Researcher: The target is a DUF952 domain-containing protein from Alphaproteobacteria: MTAVFKILSLDDWADARRAGVVAPAPIDVKDGCIHLSAEDQVLETARLHFAGRDDLVAVEFAAEDFGDALKWEASRGGALFPHLYAPLPASKAIRARRLSRRISGRYELGEVVS

The starting nanobody, numbered sequentially, is: QVQLQESGGGLVQAGGSLRLSCAASGTIFGIPLMGWYRQAPGKEREFVATIFKGQGADYADSVKGRFTISRDNAKNTVYLQMNSLKPEDTAVYYCAVWALVDLDTLTVKPYWGQGTQVTVSS

Computed backbone of the complex, before any changes:
């Protein structure tokens, strides 16, 4: 199982669970796909694009659940990132973990919140 | 500001077909995600299908292979082709859109239709 992650606010994750689907974020709207992160990318993504936020969760999914709709494509720094060209169902979430900020400002995966 | 109009519901015999339509109107800069939900009497609203802008779709297990979601982006309209209908498909069907209504923030908001009744007789 290859883990991929979507970073959301707590409120957006609550909304996604009620609607059964994760709403596209602004970057997803801009690029026409759902942006996800691999396990070794999620903390850097939080640091680079969500800095200063204390209301974030990383929601874990299995890449295998999406078949051909999930594509690994070059993005920042030339590394391959998982892009989903289909809806992201909330029911496929494995768990959601809080992204906690240390005093240094670095993120780490924290407690399971759902 | 964003209004949804469902149509195409009705009464049909088991094994029959219906095609639902839902047109979105108002101040809309784009619709990245559209979908269909349903609610039977005394039950919670449940997911039926969603479709990404012109790309992939996702379906509830109970309707896979029988229902097909599609969209016409020029008309801001989503469709649900419902084949091989069963009495358990009886419900009010609601369309939903996640519409881009603010170009500065690129934030989408969900909007829901009033619903259209589908009744499948045995």
């Amino acid at each position: 199982m290859t883990a991929v992650f979507k970073i959301l606010s707590l409120d957006d994750w609550a909304d996604a669970r009620r609607a059964g689907v994760v709403a596209p974020a602004p970057i997803d709207v801009k690029d026409g796909c759902i942006h996800l992160s691999a396990e070794d990318q999620v903390l850097e993504t939080a640091r680079l694009h969500f800095a200063g936020r204390d209301d974030l969760v990383a929601v874990e999914f299995a890449a295998e659940d999406f078949g051909d709709a999930l594509k690994w494509e070059a993005s920042r720094g030339g590394a391959l990132f998982p892009h989903l060209y289909a809806p992201l169902p909330a029911s496929k979430a494995i768990r959601a973990r809080r992204l906690s900020r240390r005093i240094s400002g670095r993120y780490e995966l924290g407690e399971v919140v759902s | 500001q964003v209004q949804l109009q469902e149509s195409g519901g009705g009464l049909v015999q088991a094994g029959g077909s219906l095609r639902l339509s839902c047109a979105a109107s108002g101040t809309i800069f784009g619709i990245p995600l559209m979908g269909w939900y349903r609610q039977a009497p005394g039950k919670e609203r449940e997911f039926v299908a969603t479709i990404f802008k012109g790309q992939g779709a996702d379906y509830a297990d109970s309707v896979k292979g029988r229902f097909t979601i599609s969209r016409d982006n020029a008309k801001n309209t989503v469709y649900l082709q419902m084949n091989s209908l069963k009495p358990e498909d009886t419900a009010v069907y609601y369309c939903a859109v996640w519409a881009l209504v603010d170009l500065d923030t690129l934030t989408v908001k969900p909007y829901w239709g009033q619903g259209t009744q589908v009744t499948v007789s045995s």

Modeller: Nothing here has been made or measured, so all structures and effects on binding are predictions.

Researcher: The first design changes two binder residues in CDR2, Thr50 to Pro and Gly56 to Ala. Thr50 rests against the target's Pro87, while Gly56 only grazes Tyr85, Ala86 and Pro87. What happens?

Modeller: Predicted affinity rises, and this design becomes the parent. Pro50 keeps the Pro87 contact, which Ala56 just brushes. The binder's Phe47 gains target Gly20 and Val21, and Phe52 gains Pro24, though Asp58 leaves Pro87. Compact nonpolar residues may suit this proline-rich surface, but neither substitution can be credited alone.

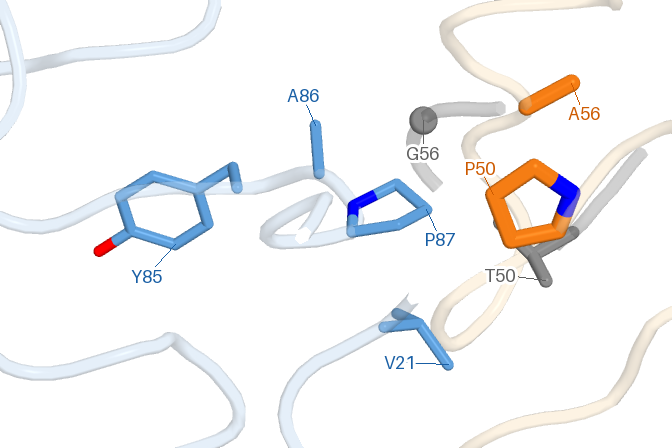
Thr50 to Pro and Gly56 to Ala near target Val21, Tyr85, Ala86 and Pro87, with old side chains gray, new ones orange and target residues blue. Only one of the repeated predictions is pictured each time, with dashes for its possible hydrogen bonds; the description keeps to bonds found in a majority of the models.

Researcher: What about Ile51 to Tyr in CDR2? The isoleucine hardly reaches target Pro87.

Modeller: Predicted affinity falls sharply, and the binder has no reliable placement. So slight a contact does not explain this. Position 51 usually faces into a nanobody's own core, where tyrosine may be too bulky.

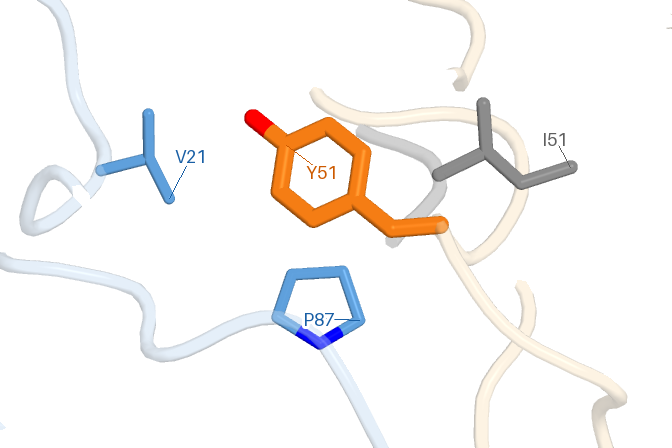
Ile51 to Tyr, with target Val21 and Pro87.

Researcher: Take Phe52 to Met, also in CDR2. The ring lies against target Pro24, Gly32, Cys33, Ile34, Ala86 and Pro87.

Modeller: Predicted affinity holds about steady, and the parent stays. Methionine keeps Ile34, Ala86 and Pro87 and adds Tyr85, while giving up Pro24, Gly32 and Cys33. A flexible hydrophobic chain can apparently stand in for the aromatic ring.

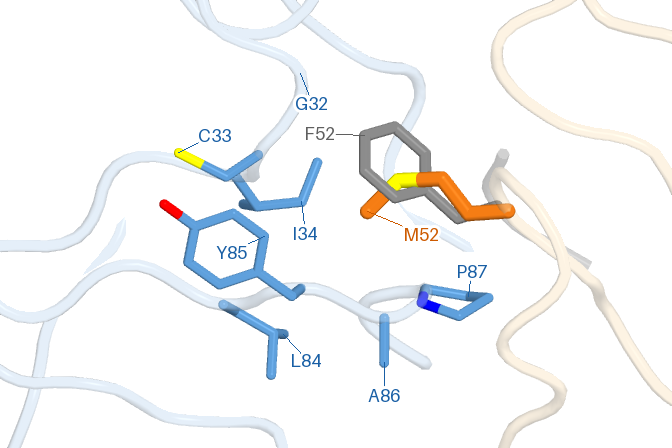
Phe52 to Met among target Gly32, Cys33, Ile34, Tyr85, Ala86 and Pro87.

Researcher: And Ala57 to Leu? This CDR2 alanine sits against target Pro87.

Modeller: There is a large fall in predicted affinity. Leucine meets Ala86 instead of Pro87, which suggests that the larger side chain cannot fit where the methyl group sat.

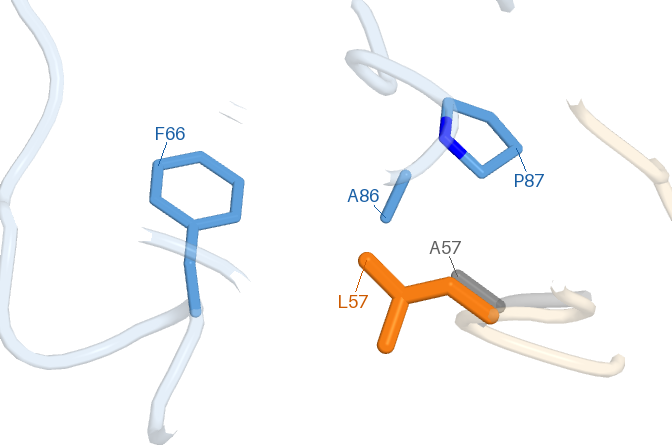
Ala57 to Leu beside target Phe66, Ala86 and Pro87.

Researcher: Suppose Phe52 to Val comes with Asp58 to Asn. Phe52 covers the patch around target Ile34 and Pro87, and Asp58, also in CDR2, forms a salt bridge with target Lys92.

Modeller: Predicted affinity falls steeply, with no dependable bound structure. Valine may be too short to cover that patch, and neutral asparagine cannot form a salt bridge. Either loss could matter.

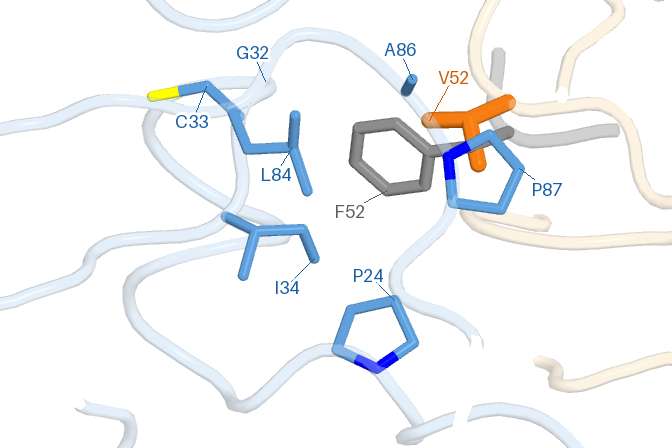
Phe52 to Val, with target Pro24, Gly32, Cys33, Ile34, Ala86 and Pro87.

Researcher: How do Leu33 to Ile, Pro50 to Gln and Ala57 to Thr fare together? Leu33, in CDR1, touches target Val21 and Pro24, and the other two touch Pro87.

Modeller: Predicted affinity falls a long way, and the binding arrangement is uncertain. Isoleucine branches closer to the backbone than leucine, while glutamine and threonine bring bulk and polar groups toward a nonpolar ring. Any of these could disturb the fit.

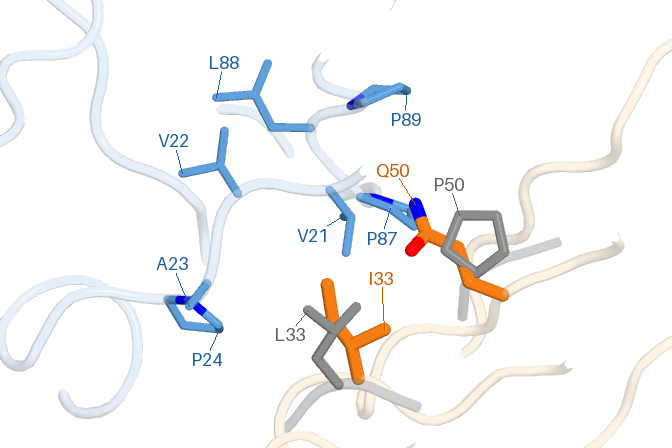
Leu33 to Ile and Pro50 to Gln laid onto the parent's pose, near target Val21, Pro24 and Pro87.

Researcher: Consider Pro50 to Val with two CDR3 substitutions, Leu100 to Tyr and Val108 to Tyr. Pro50 meets target Pro87, Leu100 meets Val29, and Val108 skims Pro24 and Val29.

Modeller: This brings a steep fall in predicted affinity and no convincing pose. The tyrosines might crowd the surface around Val29, or valine might replace proline poorly; the design cannot separate these possibilities.

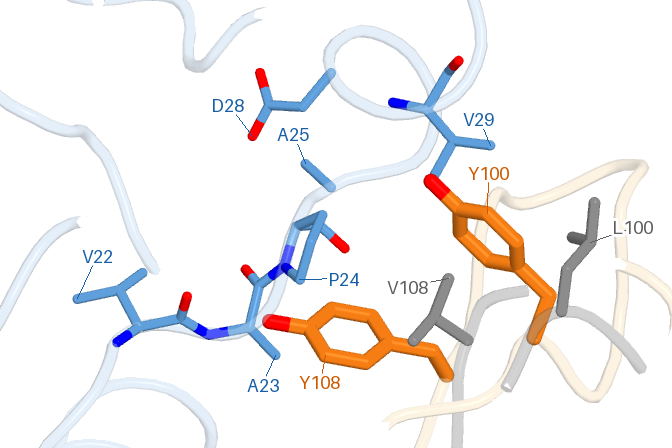
Leu100 to Tyr and Val108 to Tyr laid onto the parent's pose, near target Pro24, Asp28 and Val29.

Researcher: What does Leu33 to His do alone? The leucine nestles against target Val21 and Pro24.

Modeller: Predicted affinity falls heavily, and the binder's position becomes unclear. Those target side chains offer no hydrogen-bonding partner for histidine's polar ring, so leucine's shape and hydrophobicity probably suit them better.

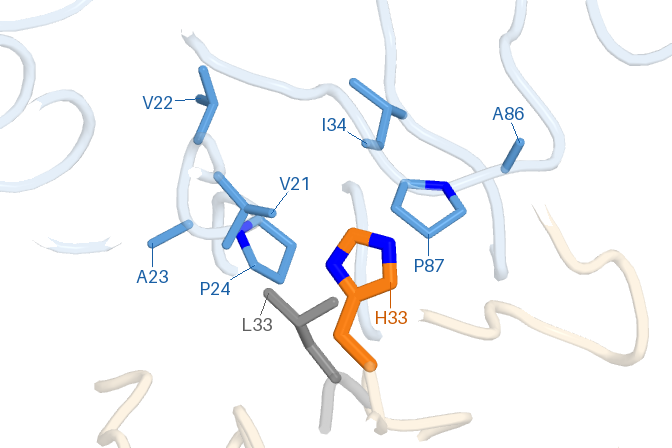
Leu33 to His near target Val21, Ala23, Pro24 and Pro87.

Researcher: Another design combines Pro32 to Asn, Phe52 to Met and Pro110 to Ser. The binder's Pro32, in CDR1, touches target Pro24, Phe52 covers the Ile34 patch, and Pro110 has no lasting target contact.

Modeller: The fall in predicted affinity is large. Asn32 touches Pro24 and Val29 and hydrogen-bonds to the backbone of Asp28, Met52 holds Ile34, Ala86 and Pro87, and Ser110 stays clear. Despite some gains in CDR3, binder Ala57, Asp58 and Leu106 lose target Pro87, Lys92 and Lys30, respectively. Met52 was tolerated alone, so suspicion rests on the other substitutions or the combination. A new hydrogen bond need not repay the cost of stripping water from polar groups.

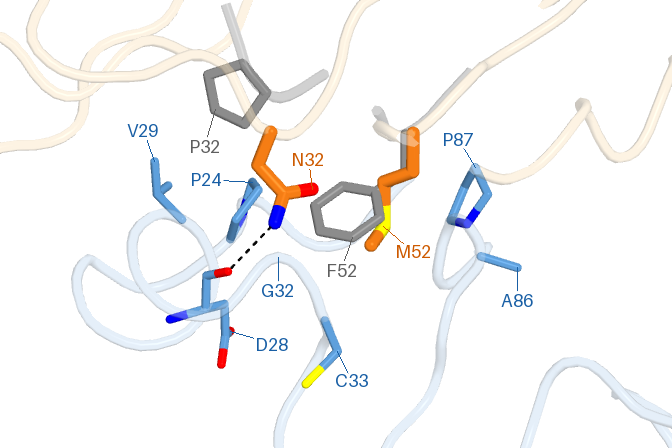
Pro32 to Asn and Phe52 to Met, with target Pro24, Asp28, Val29, Ala86 and Pro87.

Researcher: What if Phe52 to Met accompanies Pro50 to Ser and Val108 to Ser? Both Phe52 and Pro50 contact target Pro87, and Val108 lightly touches Pro24 and Val29.

Modeller: Predicted affinity falls markedly, and no trustworthy complex emerges. Given methionine's earlier neutrality, the serines are likelier causes, since each replaces nonpolar surface with a small polar group.

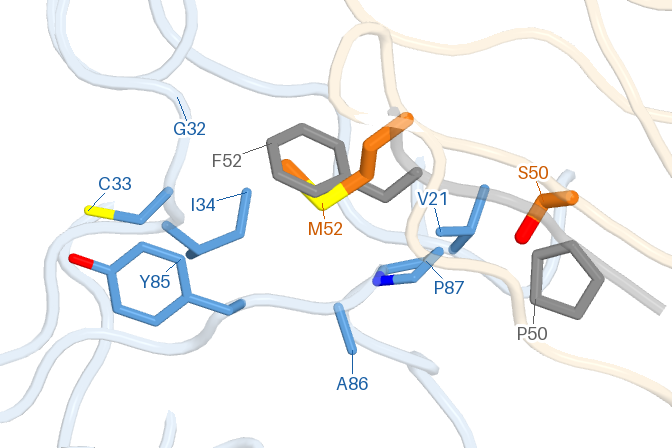
Phe52 to Met and Pro50 to Ser near target Val21, Ile34, Ala86 and Pro87.

Researcher: Now Phe52 to Ile, Gln55 to Ile and Ala57 to Met, all in CDR2. Phe52 spans the Ile34 patch, Gln55 lies along target Tyr85 and Ala86, and Ala57 meets Pro87.

Modeller: Predicted affinity falls sharply. Ile52 retains Gly32, Ile34, Ala86 and Pro87, Ile55 keeps only Tyr85, and Met57 reaches Phe66 and Ala86. The whole binder shifts: its Ile31 gains a backbone hydrogen bond with target Val29, but its Pro32, Tyr37 and Phe47 lose their packing against Pro24, Ala19 and Gly20. Extra bulk at 57 may contribute, as the leucine result suggests, though it is not isolated here.

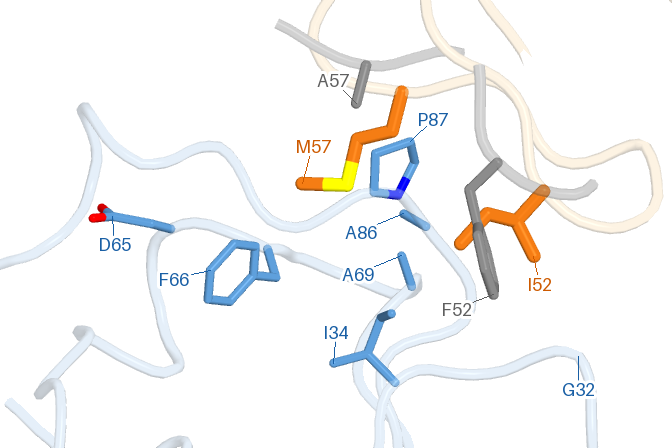
Phe52 to Ile and Ala57 to Met, with target Gly32, Ile34, Phe66, Ala86 and Pro87.

Researcher: How about Pro32 to Leu, Leu106 to Glu and Pro110 to Leu? Pro32 touches target Pro24, Leu106 in CDR3 lies against Pro26 and Lys30, and Pro110 makes no steady contact.

Modeller: Predicted affinity rises, making this the new parent. Leu32 keeps Pro24 and extends to target Asp28, Val29, Gly32 and Cys33. Glu106 retains both neighbors and adds a salt bridge with Lys30, while Leu110 remains off the interface. Nearby, binder Phe52 trades Pro24 and Gly32 for Tyr85. Fuller packing and charge pairing are both plausible reasons, but their shares are unknown.

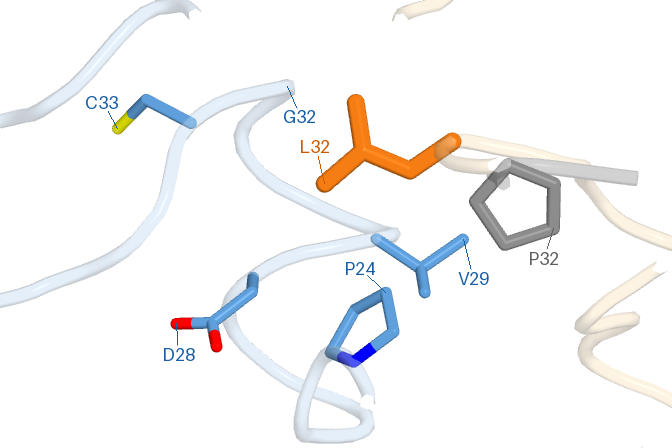
Pro32 to Leu among target Pro24, Asp28, Val29, Gly32 and Cys33.

Researcher: On this parent, what comes of Phe52 to Trp? The phenylalanine now contacts target Cys33, Ile34, Tyr85, Ala86 and Pro87.

Modeller: Predicted affinity falls substantially. Tryptophan touches the same residues, so local contacts do not explain it, but the salt bridge between binder Glu106 and target Lys30 disappears. The larger ring may nudge the binder out of its preferred seating.

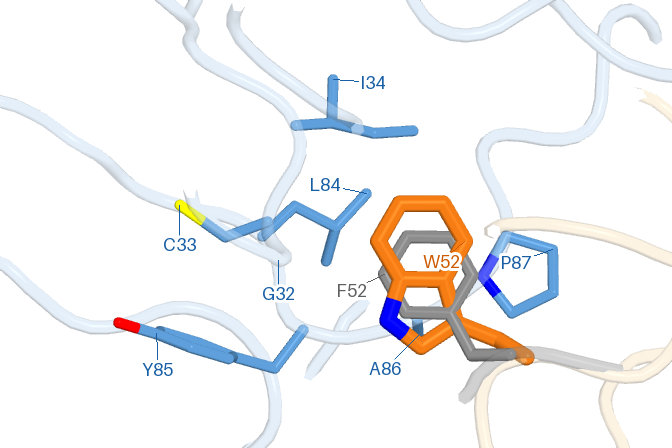
Phe52 to Trp beside target Cys33, Ile34, Tyr85, Ala86 and Pro87.

Researcher: Take Gly30 to Ser and Leu33 to Lys in CDR1, plus Phe52 to Leu. Gly30 grazes target Val29, Leu33 meets Val21, Pro24 and Pro87, and Phe52 covers the Ile34 patch.

Modeller: Predicted affinity suffers a large fall, leaving the pose unresolved. Lysine would put a charge among nonpolar residues, a likely problem given the histidine result, although the other substitutions may also contribute.

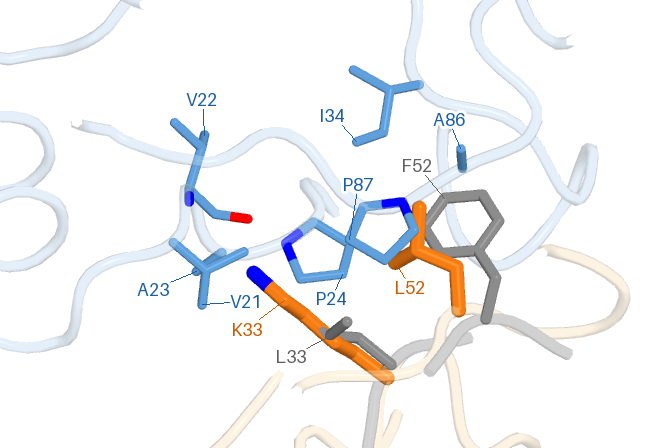
Leu33 to Lys and Phe52 to Leu laid onto the parent's pose, near target Val21, Pro24, Ile34 and Pro87.

Researcher: And Leu32 to Val? The leucine contacts target Pro24, Asp28, Val29, Gly32 and Cys33.

Modeller: Predicted affinity falls far below the parent's, without a credible docked arrangement. Valine is hydrophobic too, but shorter and branched near the backbone. Reach and shape therefore seem to matter here as well as hydrophobicity.

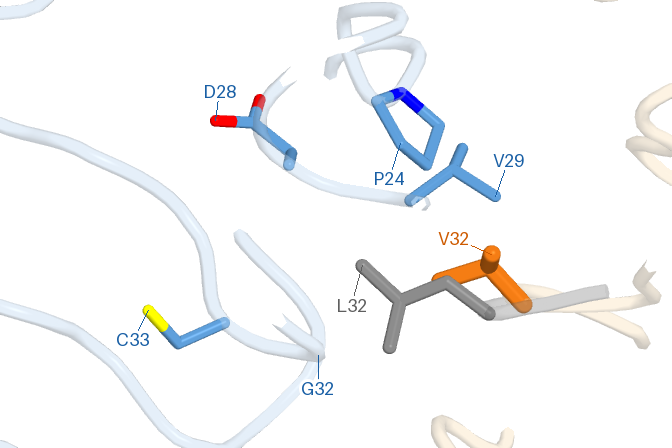
Leu32 to Val, with target Pro24, Asp28, Val29, Gly32 and Cys33.

Researcher: What does Phe52 to Met do in this parent, where the ring touches target Cys33, Ile34, Tyr85, Ala86 and Pro87?

Modeller: This time predicted affinity rises, and the substitution is kept. Methionine gives up Cys33 and retains the rest, so no added contact explains the gain. With binder Leu32 now reaching target Gly32 and Cys33, a slimmer, flexible neighbor may fit better. A substitution that is neutral in one parent can help in another.

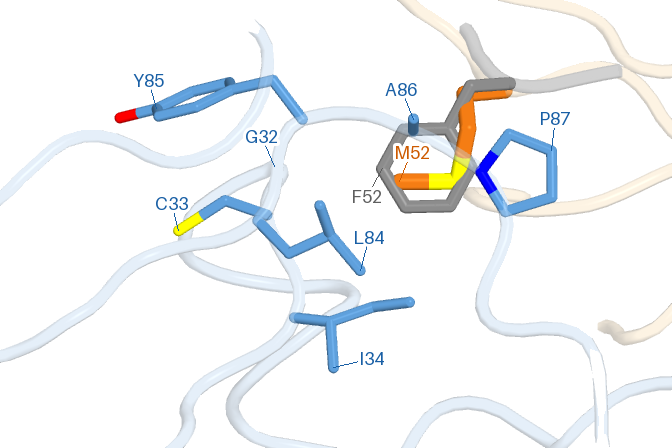
Phe52 to Met near target Cys33, Ile34, Tyr85, Ala86 and Pro87.

Researcher: Which design is best overall?

Modeller: That one, with predicted affinity far above the start and a confidently modelled interface. It carries Pro32 to Leu, Thr50 to Pro, Phe52 to Met, Gly56 to Ala, Leu106 to Glu and Pro110 to Leu.

Its sequence is: QVQLQESGGGLVQAGGSLRLSCAASGTIFGILLMGWYRQAPGKEREFVAPIMKGQAADYADSVKGRFTISRDNAKNTVYLQMNSLKPEDTAVYYCAVWALVDLDTETVKLYWGQGTQVTVSS

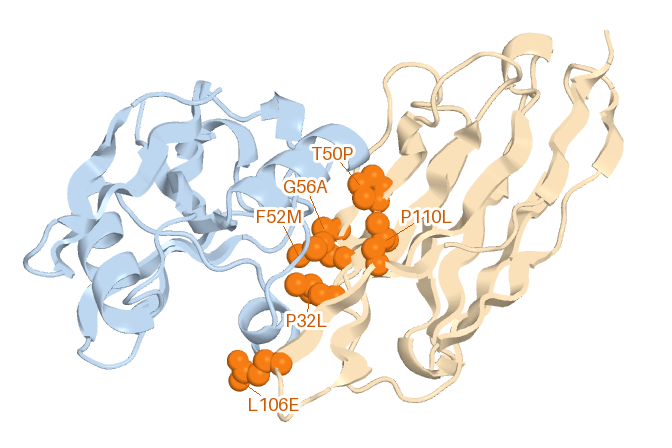
The final complex, with the target pale blue, the binder pale orange and side chains that differ from the start as orange spheres.

Researcher: So what does this target want from a binder?

Modeller: The predictions favor closely fitted nonpolar side chains against its loops. Leucine at binder position 32 spans target Pro24, Val29 and Cys33, and leucine at 33 covers Val21, Pro24 and Pro87. Methionine at 52 suits Ile34 and Tyr85 through Pro87, supported by compact Pro50 and Ala56, with a small residue at 57.

In CDR3, Trp98 lies against target Val21, Ala23 and Pro24, Leu100 against Val29 and Lys30, and Val108 against Pro26, while acidic Glu106 pairs with Lys30. Framework Tyr37 hydrogen-bonds to the backbone of target Ala19. Trp98 and Tyr37 are never varied, so their roles rest on modelled contacts alone.

The predictions disfavor valine at 32, polar or charged residues at 33, and extra bulk at 51, 52 or 57. Polar replacements for Pro50 and tyrosines at 100 and 108 also look risky, though they appear only alongside other substitutions.